# Varying a minibinder against H/ACA ribonucleoprotein complex subunit 2

The binder covered a largely nonpolar helical patch on H/ACA ribonucleoprotein complex subunit 2, together with nearby parts of both chain ends and some exposed backbone at the start of another helix.

Target sequence: MSEENVAWPLADAALTQEILDLLQSATHIRQSKKGANEVTKALNRGTCEIAILAADTEPLAILLHIPLLCEDKGTPYVYVPSKSLLGRACGVSRSVIAASINSNEASELAGQIKALRDKVERLAI

Starting binder, 65 residues in three helices: GLSAREQRRRFIRASLRELEEILGDPEIMRRAHEIGLRDEDPLSPAEFREYLRASARGYARALRQ

Every structure and every effect on binding described here came from computation rather than measurement. Replacement positions refer to the binder, and each mutant was built from and compared with the incumbent, the best design up to that point.

## Mutant 1

Replacing D to A at position 39 and Y to F at position 59 lowered predicted affinity relative to the starting design. D39 had hydrogen-bonded to the backbone of target A36 and N37, and Y59 to that of target L64. Neither new side chain could make such bonds, but the mutant had no reliable pose, and the two effects could not be separated.

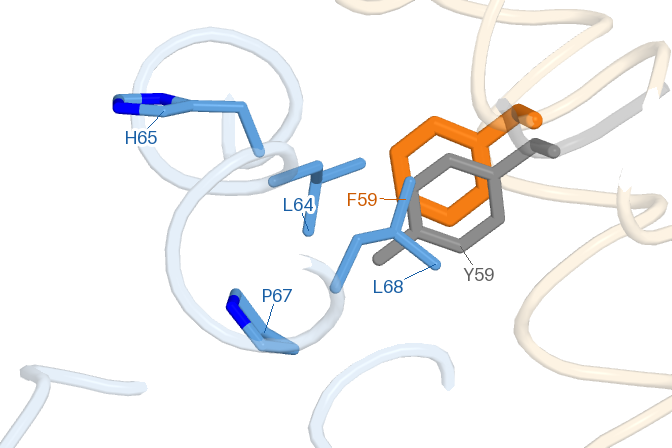
Y to F at position 59 beside target L64 and L68, with the old side chain gray, the new one orange and target residues blue. In every panel, a dashed line is a polar contact in that particular model; the description keeps to bonds found in a majority of the models.

## Mutant 2

Following S to L at position 15 and Y to N at position 51, the modelled complex was less stable. S15 had rested against target L64, and Y51 against target H65. Leucine may have crowded a tight space, or asparagine may have covered the histidine poorly; no trustworthy structure emerged to decide.

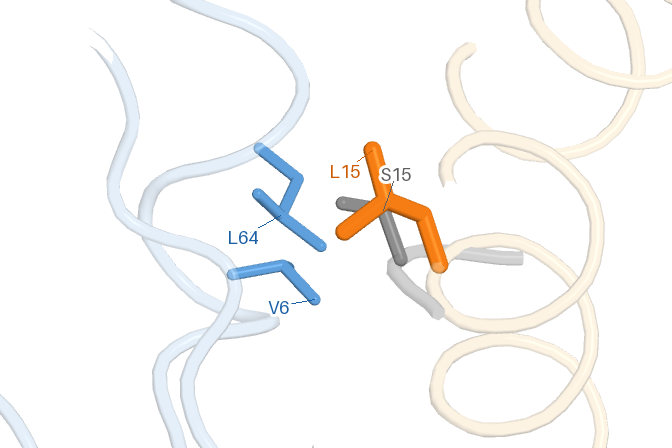
S to L at position 15, with target V6 and L64.

## Mutant 3

With D to G at position 39 and D to L at position 41, the predicted interaction was strongly favoured, and this mutant became the incumbent. G39 hydrogen-bonded backbone to backbone with target A36, while L41 packed against that alanine. Between them, binder E40 gained contact with target G35 and a backbone bond to target N37.

Removing D41 sacrificed a salt bridge to target K41 but relieved a like-charge pairing with target E38. Glycine's flexibility plausibly let the segment settle against the target backbone, though neither replacement was tested alone.

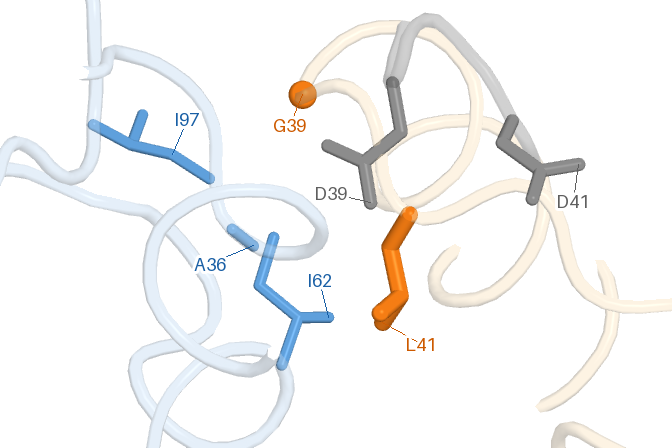
D to G at position 39 and D to L at position 41 near target A36, I62 and I97, with the old binder overlaid on the new pose.

## Mutant 4

Next came G to A at position 36, which left predicted binding essentially unchanged. The added methyl group in the second helix made fuller contact with target I62, while binder A32 lost its packing against target P59, perhaps an even trade. The incumbent stayed.

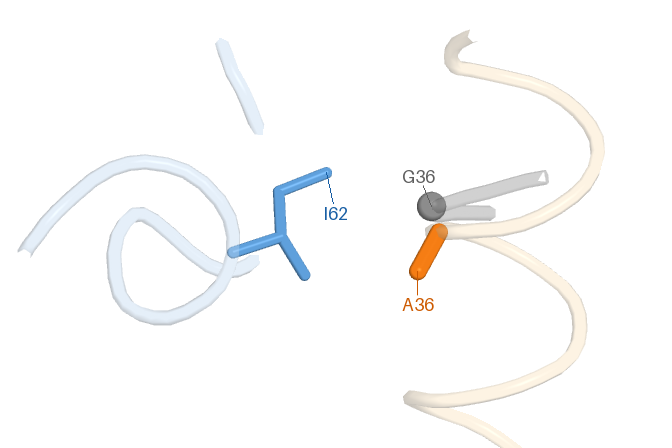
G to A at position 36, with target I62.

## Mutant 5

With S to R at position 15 and L to H at position 52, the binder was predicted to grip far worse. S15 had sat against target L64, and L52 had grazed target A61. The mutant could not be placed reliably, but a bulky charged group and a polar ring probably suited these nonpolar surroundings poorly.

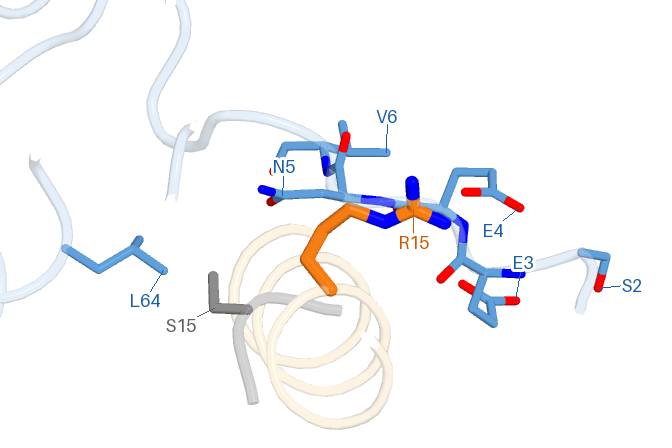
S to R at position 15, overlaid on the earlier pose, near target S2 through V6 and L64.

## Mutant 6

The pair R to D at position 10 and F to I at position 11 was a loss for predicted binding. F11 had reached from the first helix to target A7, W8, L64, P67 and Y79, whereas I11 reached only V6 and W8. Position 10 gave up just a glancing contact with target V6, so losing the broad aromatic ring seemed the likelier cause.

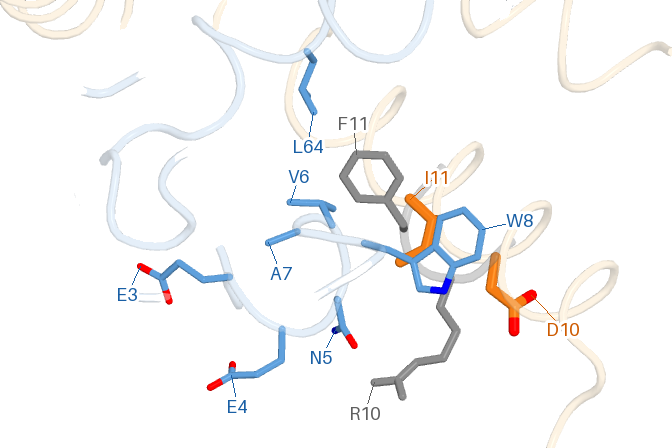
R to D at position 10 and F to I at position 11, with target V6, A7, W8 and L64.

## Mutant 7

Predicted affinity fell sharply after R to M at position 17 and A to R at position 32. R17 had only brushed target E4. The small A32 had fitted against target P59, while arginine there merely skimmed target I62, suggesting it was too large for the site. A new salt bridge from binder R10 to target E4 did not compensate.

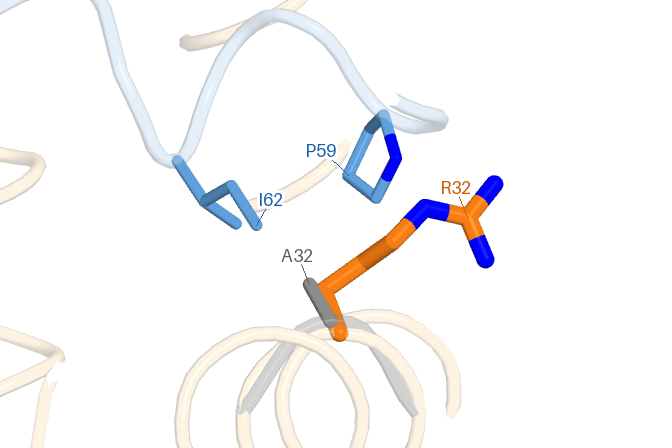
A to R at position 32, with target P59 and I62.

## Mutant 8

Following P to Y at position 42, the modelled complex was about equally stable. The loop proline had leaned on target N37, which tyrosine hardly reached, so that contact apparently mattered little. Proline was retained.

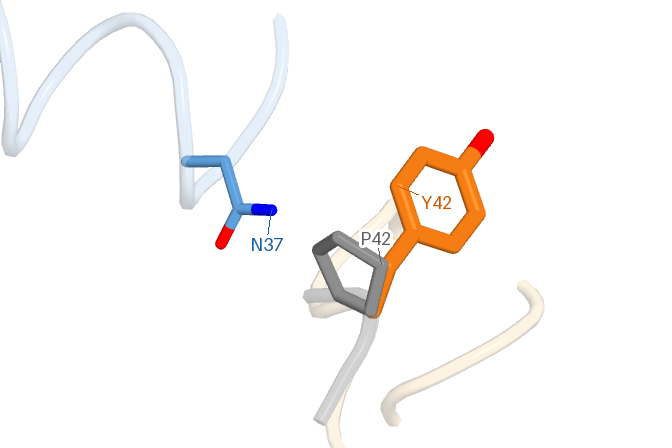
P to Y at position 42, with target N37.

## Mutant 9

With I to Y at position 35 and E to W at position 40, the computed interaction was disfavoured. Position 35 traded target E58 and I62 for P59. W40 found target I62 and I97 but gave up the salt bridge to target R94 and the backbone bond to target N37. The new nonpolar packing may not have repaid those polar losses.

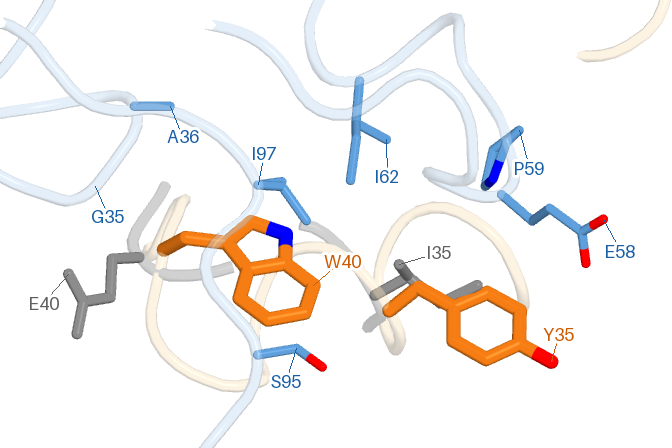
I to Y at position 35 and E to W at position 40, with target E58, P59, I62 and I97.

## Mutant 10

Next came E to Y at position 18 and L to G at position 19, which badly hurt predicted binding. E18 had hydrogen-bonded to the backbone of target L60 and A61, at a helix start where free amide groups welcome a carboxylate. L19 had covered target A61 and L64. No dependable pose resulted; both roles were presumably lost, and glycine may also have loosened the binder's helix.

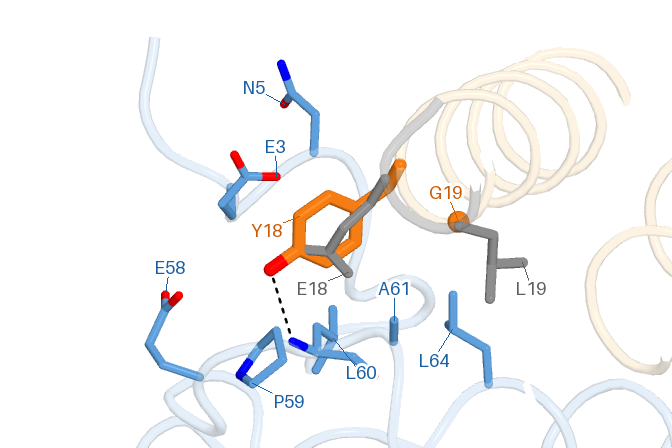
E to Y at position 18 and L to G at position 19, with target L60, A61 and L64.

## Mutant 11

With Y to L at position 51, the binder was predicted to grip better and became the incumbent. Leucine, in the third helix, kept the packing against target H65 but dropped tyrosine's hydrogen bonds to that histidine and the target I62 backbone. Elsewhere, binder R10 gained a salt bridge to target E4, and binder Q7 lost its hydrogen bond to target W8. These contacts did not clearly explain the gain.

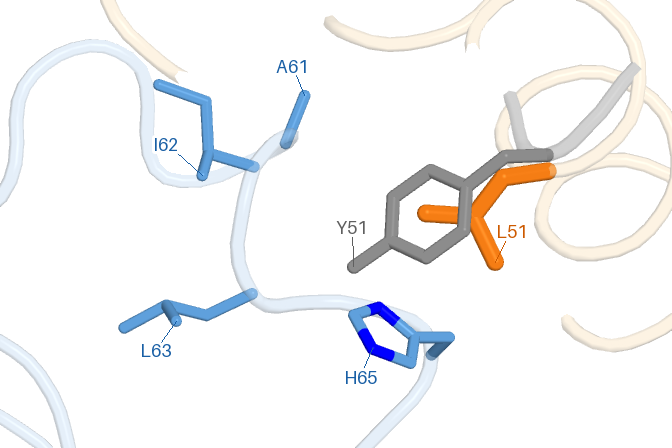
Y to L at position 51, with target I62 and H65.

## Mutant 12

The pair S to A at position 15 and G to D at position 24 was predicted to be binding-neutral and was not kept. Alanine met target L64 as serine had, and position 24 made no lasting target contact either way. Set beside the leucine and arginine mutants, this suggested that small size mattered more at position 15 than a hydroxyl.

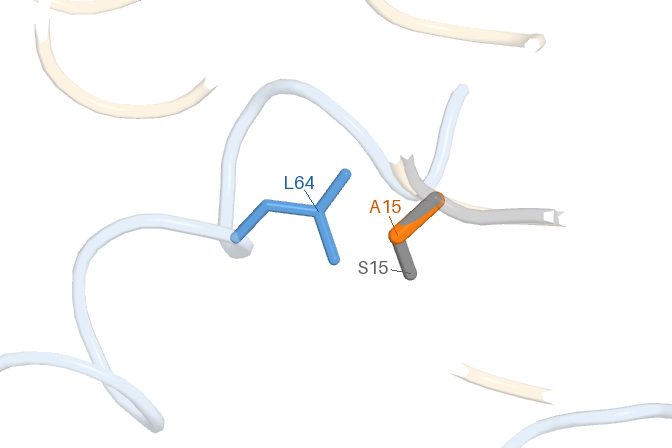
S to A at position 15, with target L64.

## Mutant 13

Predicted affinity declined steeply with A to Y at position 32 and L to Y at position 51. Y51 recovered its former bonds, and Y32 lay against target P59. However, binder E18 lost its hold on target P59 and the L60 backbone, and binder L41 left target A36. The reversion undid an earlier gain, and bulk at position 32 probably added to the cost.

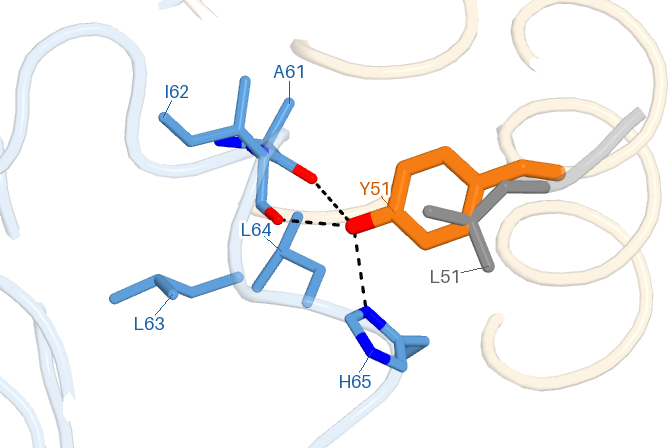
L to Y at position 51, with target I62 and H65.

## Mutant 14

Following L to K at position 19, the modelled complex was far less stable. Leucine had packed against target A61 and L64, but lysine found no steady partner. The pose shifted, separating binder S15 from target L64 and breaking the bond from binder E18 to the target A61 backbone. This lone replacement suggested that the nonpolar patch could not accommodate a charge.

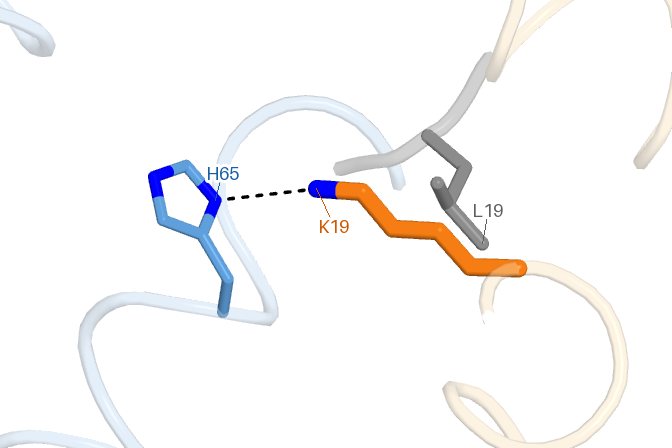
L to K at position 19, with target H65 and the old binder overlaid on the new pose.

## Mutant 15

Under Q to R at position 7, the predicted interaction was largely unaffected. Glutamine had lain against target W8, which arginine only grazed. Binder R8 and F11 also covered that tryptophan, perhaps making the contact dispensable. The incumbent stood.

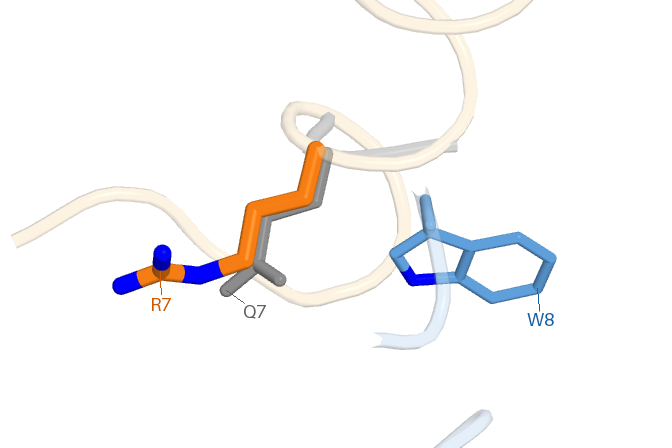
Q to R at position 7, with target W8.

## Mutant 16

Then came E to Q at position 40 and G to I at position 58, which greatly weakened predicted binding. Q40 preserved the contacts with target G35 and N37 but, being neutral, lost the salt bridge to target R94. I58 pressed against target L68, which glycine had scarcely touched. The missing charge, crowding at position 58, or both could have been responsible.

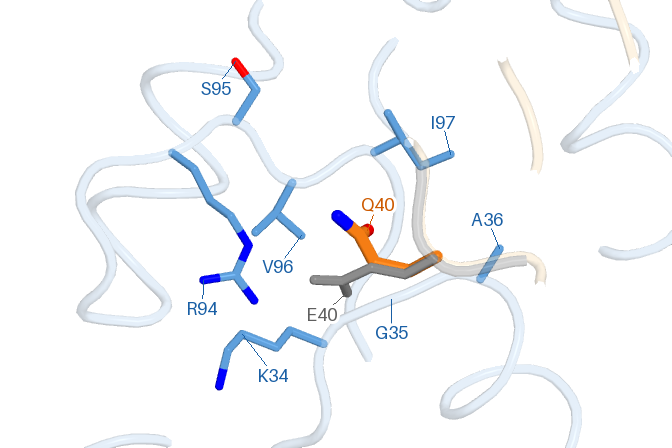
E to Q at position 40, with target K34, G35 and R94.

## Mutant 17

With I to Y at position 12 and I to A at position 35, the binder was predicted to grip better, and both replacements were kept. I12 had lacked a steady target contact, whereas tyrosine packed against and hydrogen-bonded to target E71. Binder R8 exchanged its salt bridge with that glutamate for a bond to the target A124 backbone. A35 only brushed target P59, where isoleucine had packed, so tyrosine seemed the likelier contributor, though it was not tested alone.

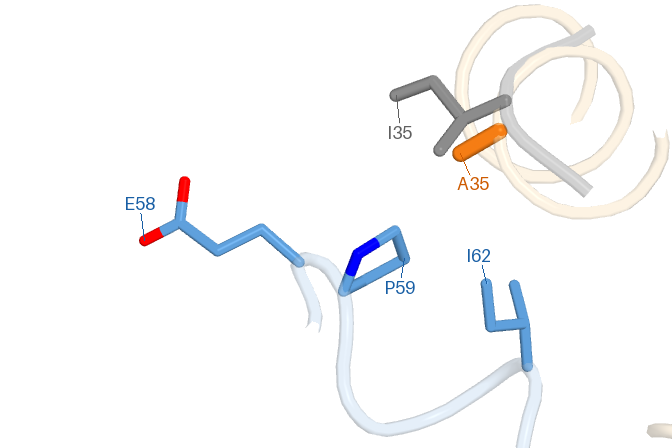
I to A at position 35, with target E58, P59 and I62.

## What the target wanted

Mutant 17 was the best design overall, with far better predicted binding than the start. It carried the replacement residues Y12, A35, G39, L41 and L51.

Final sequence: GLSAREQRRRFYRASLRELEEILGDPEIMRRAHEAGLRGELPLSPAEFRELLRASARGYARALRQ

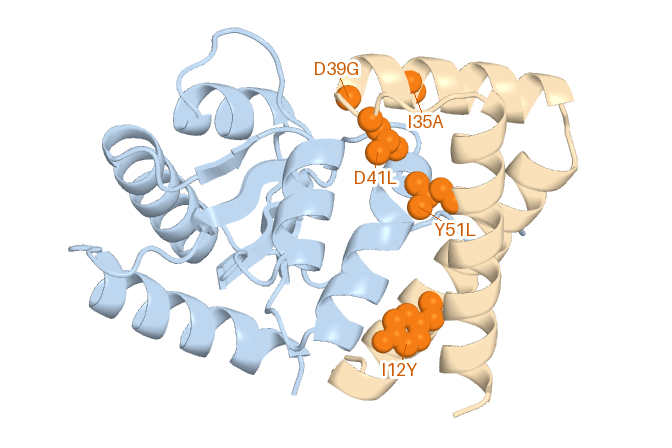
The final complex, with the target pale blue, the binder pale orange and side chains that differ from the start as orange spheres.

Along the binder's first helix, the predictions favoured an aromatic ring at position 11 against target W8 and L64, a carboxylate at 18 for the target L60 and A61 backbone, and a nonpolar side chain at 19. Around the loop, they favoured glycine at 39 paired with leucine at 41, and a negative charge at 40 facing target R94. In the third helix, leucine outperformed tyrosine at 51, while the best design kept Y59 bonded to the target L64 backbone. Tyrosine at 12, reaching target E71, was favoured together with alanine at 35.

The predictions argued against bulk at positions 15 and 32, lysine or glycine at 19, and removing the ring at 11 or the acids at 18 and 40. Of all these preferences, only leucine over lysine at 19 and leucine over tyrosine at 51 rested on single replacements; the rest were inferred from pairs.